# Side-chain replacements in a nanobody against LAMTOR4

The target is Late endosomal/lysosomal adaptor and MAPK and MTOR activator 4 (LAMTOR4) from Rhabditomorpha: MAVDTTFAFLSKIPDQCGYLVISDGAIVKSDGELSNREATMAIVEKILSNTNSGALPSSKFYQITVSYTDHFYTIIESGRYTFVVKRKLHA

The starting binder is a 119-residue nanobody: QVQLQESGGGLVQAGGSLRLSCAASGSISSLNVMGWYRQAPGKLRELVAAILSDGALVYADSVKGRFTISRDNAKNTVYLQMNSLKAEDTAVYYCNAQRFSRYGDASYWGQGTQVTVSS

Co-folded model of the target and the binder:
């Protein structure tokens, strides 16, 4: 019961079509178009490896947008978790 | 081996604009990511913006809408256009380039350029 409430916000993100939850370099939850997408995790790690985001207090987060023509990713670092959310663009 | 040279930093009033440049030279043909990080005294280094070899544009939420990253492939130069500057944008800005290969990853850094935003 309590485990899934920690990540419940992911299902409420507009136009969300997949996500990863990463902790300690491993996918701990995934869904949709990003189910078990280790390649995406590797790219995210490389982009973030040059930050000290792992030293952030648990009350703070860091958000990045990665934009493509017809979709984008929202990447959120908060505490020990990294969230990668794929979102569709409509237009 | 890759050398990165930043330019364009300086002192600017809040609300103003600056354009940073990062020229890459050396073994640049396989770089996957080029971009900008910043670090203020006593603070963690954070990503500002990056451009991936597949054309994806990356922005930290704190600068999205105000900063624009772009690339001139003929000059092997990446630009950061910084508009609507705020005091909290004051930092040393570092250019970074990364290569991912089966022989290991490589990361390259410029020397940094100071951006100071006065109120």
């Amino acid at each position: 019961m309590a485990v899934d409430t920690t990540f419940a916000f992911l299902s409420k993100i507009p136009d969300q079509c997949g996500y990863l939850v990463i902790s300690d370099g491993a996918i701990v939850k995934s869904d949709g178009e990003l189910s078990n997408r280790e390649a995406t995790m590797a790219i995210v790690e490389k982009i973030l490896s040059n930050t000290n985001s792992g030293a952030l207090p648990s009350s703070k987060f860091y958000q990045i947008t990665v934009s493509y023509t017809d979709h984008f990713y929202t990447i959120i670092e908060s505490g020990r978790y990294t969230f990668v959310v794929k979102r569709k663009l409509h237009a | 081996q890759v050398q990165l040279q930043e330019s364009g930093g300086g002192l600017v009033q809040a609300g103003g604009s600056l354009r940073l440049s990062c020229a890459a030279s050396g073994s640049i043909s396989s770089l996957n990511v080029m971009g900008w990080y910043r670090q203020a005294p006593g603070k963690l280094r954070e990503l500002v913006a990056a451009i991936l070899s597949d054309g994806a544009l990356v922005y930290a939420d704190s600068v999205k809408g105000r900063f624009t990253i772009s690339r001139d492939n003929a000059k092997n130069t990446v630009y950061l256009q910084m508009n609507s500057l705020k005091a909290e944008d004051t930092a040393v800005y570092y250019c970074n380039a990364q290569r991912f290969s089966r022989y290991g990853d490589a990361s390259y850094w410029g020397q940094g350029t100071q951006v100071t935003v006065s109120s």

Residues are numbered sequentially along each chain, not by an antibody scheme. The site covers a target helix bearing I43, K46 and I47, the loop around N50, and a strand from Y62 to S67, followed by Y68. The binder's CDR2 runs along the strand, while CDR3 and part of the framework meet the helix and loop.

Nothing here was made or assayed; all structures and binding effects are predictions. Each mutant is built from and compared with the incumbent, the best design so far.

## 1. Q98D

Q98D, in CDR3, is expected to hurt. The original glutamine only grazes target K46, S49 and N50. Aspartate might seem a natural partner for the lysine, but the mutant cannot be placed reliably. Binder D105 already pairs with K46, so another negative charge may have little to offer.

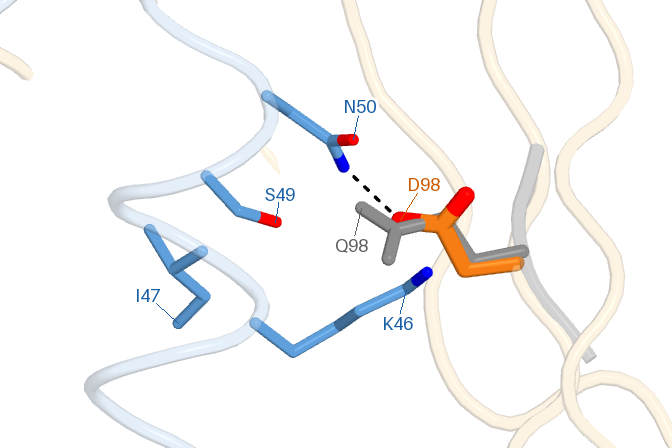
Q98D with target K46, I47, S49 and N50, showing the old side chain in gray, the new in orange and target residues in blue. Only one of the repeated predictions is pictured each time, with dashes for its possible hydrogen bonds; only those that persist from model to model count as bonds in the text.

## 2. L57M

With L57M, in CDR2, the modelled interaction gets weaker. The leucine hydrogen-bonds to target S67, backbone to backbone. Methionine has the same backbone atoms, yet its pose is uncertain, so the contacts do not explain the loss.

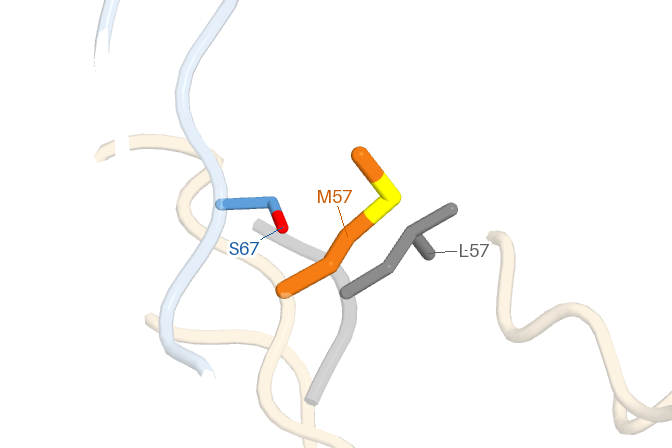
L57M beside target S67.

## 3. Q98W

The calculation disfavors Q98W. A large, rigid ring replaces a flexible amide at the edge of target K46, S49 and N50, and no dependable pose emerges. Tryptophan may be too bulky for this spot.

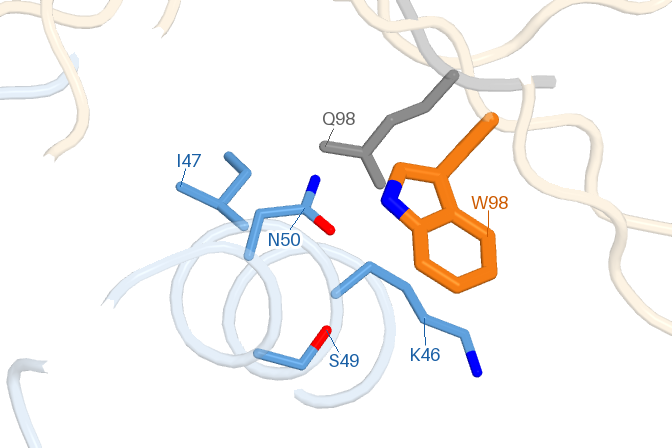
Q98W with target K46, I47, S49 and N50.

## 4. L57V

The L57V mutant is expected to be a weaker binder. Valine generally suits strands, but with its placement unresolved, the backbone bond to target S67 cannot be confirmed. Being hydrophobic is apparently not enough at this position.

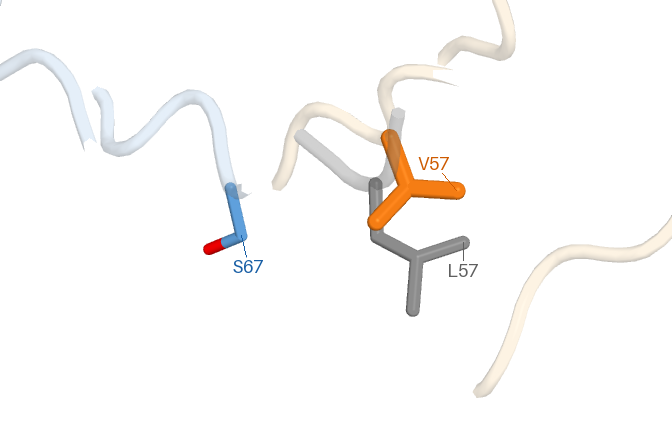
L57V next to target S67.

## 5. L52F

L52F, in CDR2, is predicted to be very harmful. The leucine rests against target I47, a nonpolar contact that depends on matching shapes. Phenylalanine is also nonpolar but larger and flatter, and the complex becomes uncertain, perhaps because the ring fits poorly.

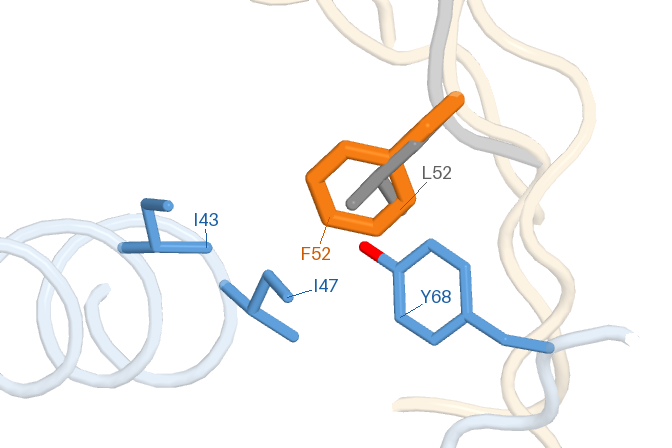
L52F, laid onto the incumbent's pose, with target I43, I47 and Y68.

## 6. D54M

The modelled interaction weakens with D54M. This CDR2 aspartate both hydrogen-bonds to target Y68 and lies against it. Methionine is a poor substitute as a hydrogen-bond acceptor, a plausible cause, though there is no trustworthy pose to check.

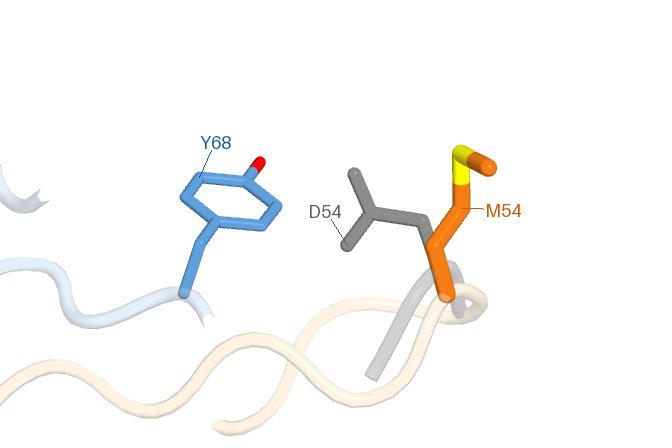
D54M, laid onto the incumbent's pose, with target Y68.

## 7. D54L

D54L is strongly disfavored by the calculation. Leucine branches much as aspartate does, but has no oxygens to offer target Y68. The mutant's placement is unsettled; the outcome suggests that shape alone cannot stand in for the carboxylate.

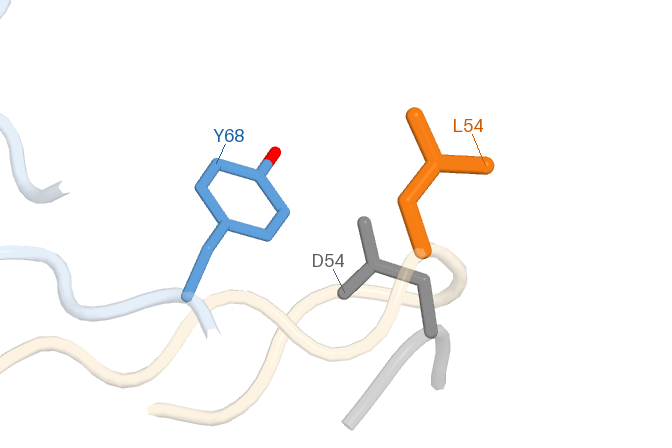
D54L beside target Y68.

## 8. L52D

L52D is expected to hurt badly. It puts a charge where leucine meets the hydrocarbon side chain of target I47, and yields no reliable complex. Taken with L52F, this suggests that the position needs both nonpolar character and a leucine-like shape.

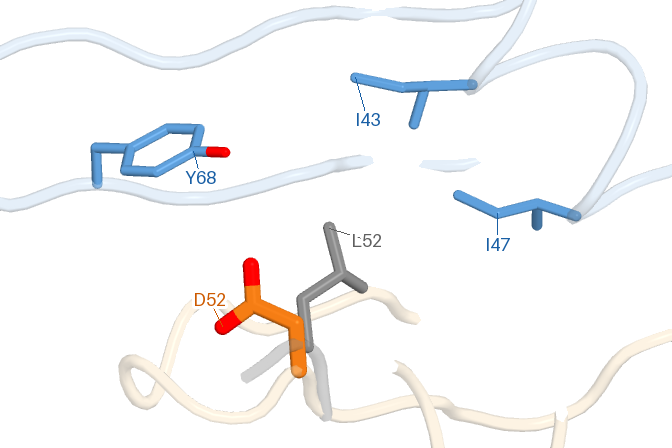
L52D, laid onto the incumbent's pose, with target I43, I47 and Y68.

## 9. Q98L

Q98L is predicted to be harmless but no real help. Where glutamine only brushed the target, leucine settles against K46 and I47. Binder V33 and L47 also gain contact with target I47, and binder L52 with target I43. Leucine seems easier to accommodate than aspartate or tryptophan, but added contacts need not bring a predicted gain. The starting design remains the incumbent.

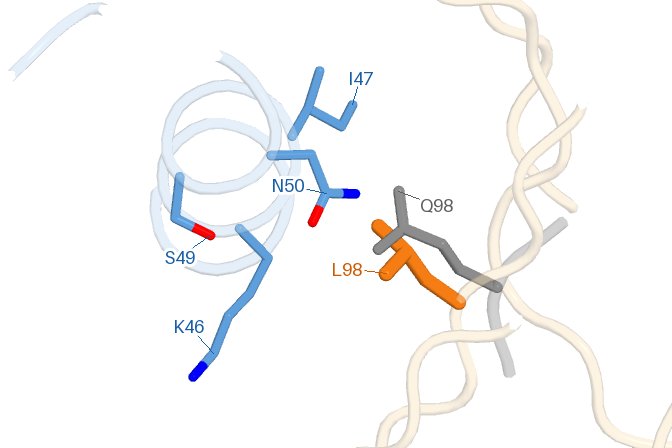
Q98L with target K46, I47, S49 and N50.

## 10. V33I

With V33I, in CDR1, the modelled interaction gets stronger. Valine makes no consistent contact, whereas isoleucine, one carbon longer, reaches target I47. This nonpolar contact probably outweighs the hydrogen bond lost between binder Y37 and target N50. The mutant becomes the incumbent.

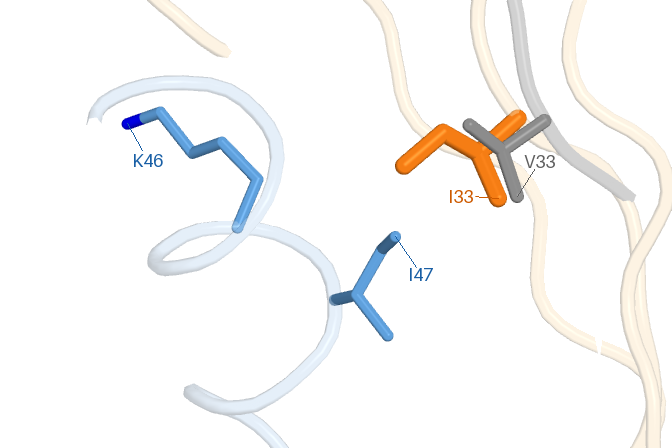
V33I with target K46 and I47.

## 11. L57Y

L57Y, made on the V33I design, is predicted to be harmful. An aromatic ring replaces the leucine whose backbone pairs with target S67. The pose is too doubtful to show whether the pairing survives or what the ring does.

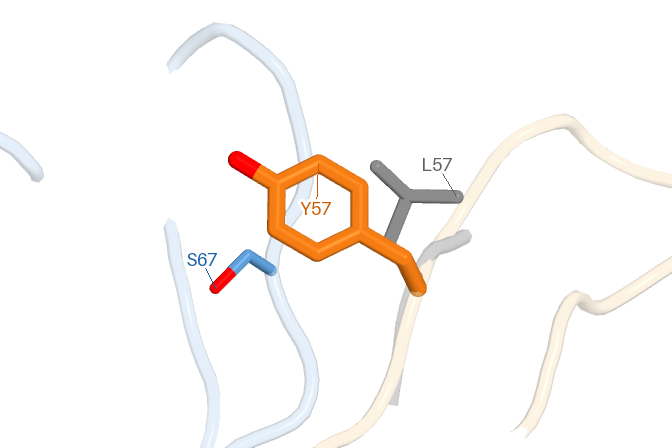
L57Y beside target S67.

## 12. D54S

The D54S mutant is expected to be a much weaker binder, and it has no convincing pose. Serine can form hydrogen bonds, but is shorter than aspartate and uncharged. Polarity alone seems insufficient to preserve the interaction with target Y68.

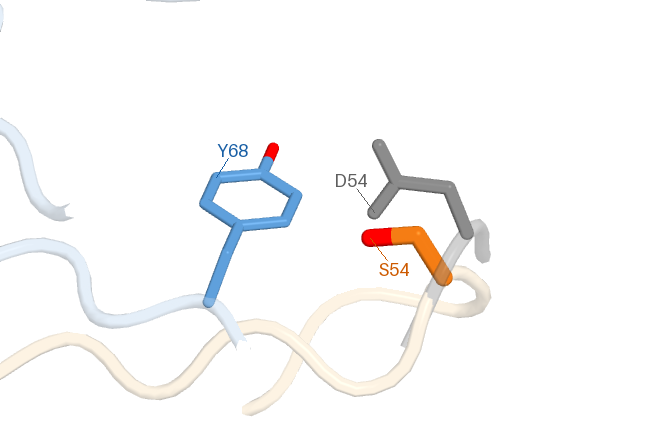
D54S next to target Y68.

## 13. A56G

The calculation favors A56G, in CDR2. Alanine lies against target Y68, while glycine only skims V66, S67 and Y68, so added contact cannot explain the gain. Glycine allows backbone angles that other residues resist, and may let the loop sit more comfortably along the strand. The incumbent now carries V33I+A56G.

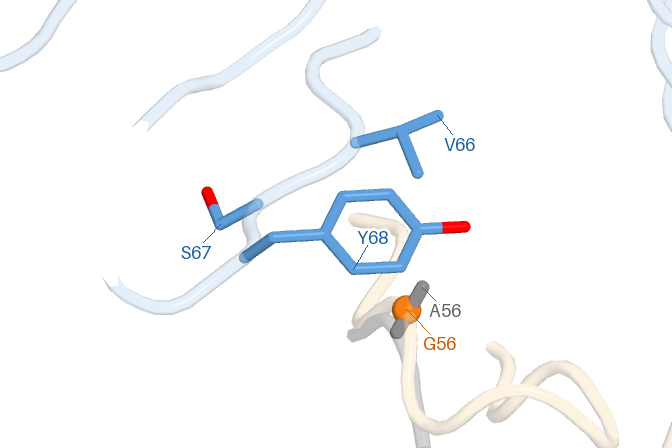
A56G with target V66, S67 and Y68.

## 14. D54Y

D54Y makes the modelled interaction far weaker. Tyrosine could in principle stack with target Y68 or hydrogen-bond to it, but no credible arrangement appears. With methionine, leucine and serine also disfavored, the likely requirement is aspartate's particular combination of reach and charge.

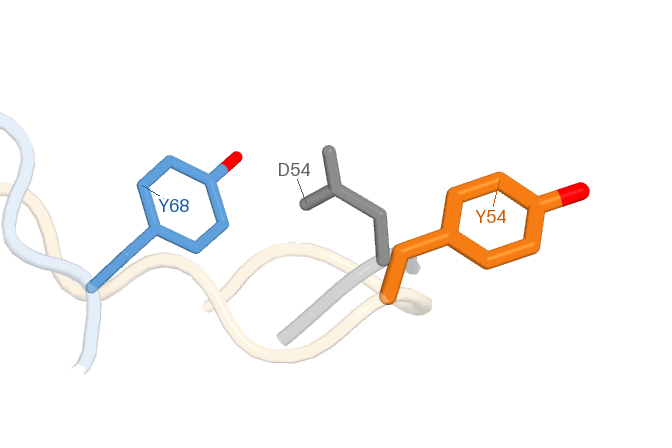
D54Y beside target Y68.

## 15. Y59R

Y59R, in CDR2, is predicted to be helpful. Arginine keeps tyrosine's backbone hydrogen bond with target T65, while binder K64 stops resting against T65. A flexible, charged side chain may suit the surroundings better, but the contacts do not show why. The incumbent becomes V33I+A56G+Y59R.

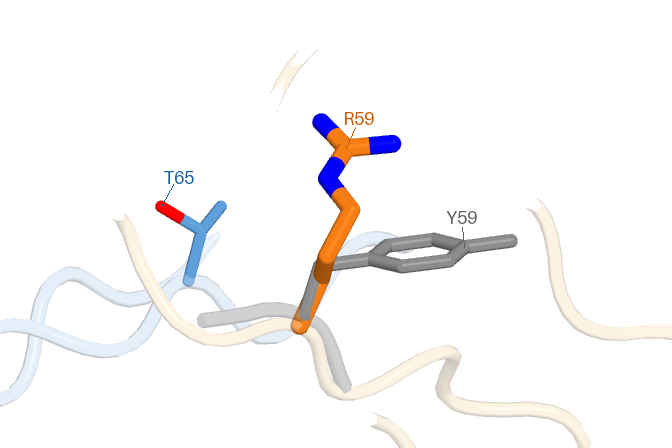
Y59R next to target T65.

## 16. L57S

L57S is expected to hurt, and is not kept. Serine retains the backbone bond to target S67, so that bond alone does not account for the preference for leucine. Since methionine, valine and tyrosine also fare worse, leucine may help support the binder's own local structure.

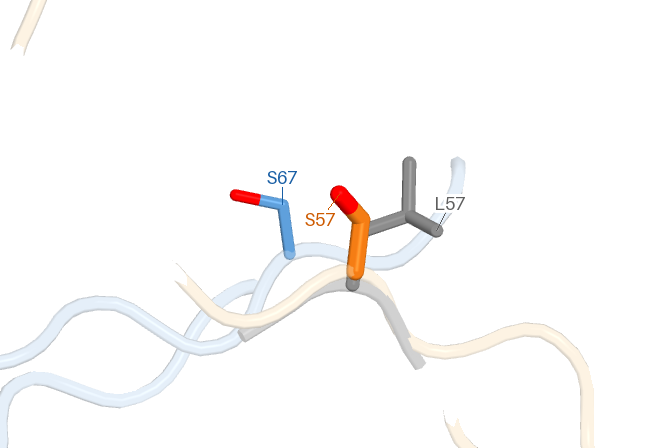
L57S beside target S67.

## The resulting design

The best design overall is V33I+A56G+Y59R: QVQLQESGGGLVQAGGSLRLSCAASGSISSLNIMGWYRQAPGKLRELVAAILSDGGLVRADSVKGRFTISRDNAKNTVYLQMNSLKAEDTAVYYCNAQRFSRYGDASYWGQGTQVTVSS

It is expected to be a much stronger binder than the starting nanobody, although its modelled interface is only moderately certain.

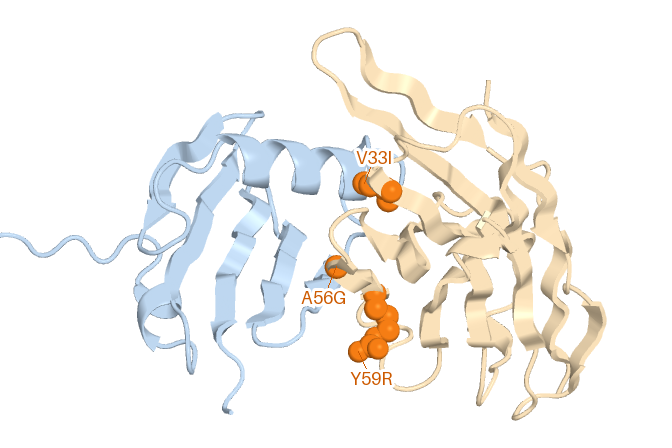
The whole final complex, with the target in pale blue, the binder in pale orange and side chains that differ from the start as orange spheres.

## What this target wants

At the helix, the predictions favor medium-sized aliphatic side chains around target I47, supplied by binder I33, L52 and V58. Target K46 forms a salt bridge with binder D105, lies against F100, and hydrogen-bonds through its backbone to Q98. Framework residues Y37, R45, L47 and W109 extend the interface toward target N50, T51 and I64, though none was varied.

Along the strand, binder L57, R59 and D61 pair backbones with target S67, T65 and Q63. Side chains still matter here: the predictions favor leucine at binder position 57, arginine over tyrosine at 59, and glycine over alanine at nearby 56. They also favor keeping binder D54 against target Y68.

The calculations argue against phenylalanine or aspartate at binder position 52, aspartate or tryptophan at 98, and every replacement tried at 54 and 57. They also caution against judging by contacts alone, since Q98L adds them without predicted benefit, while A56G loosens one and is favored.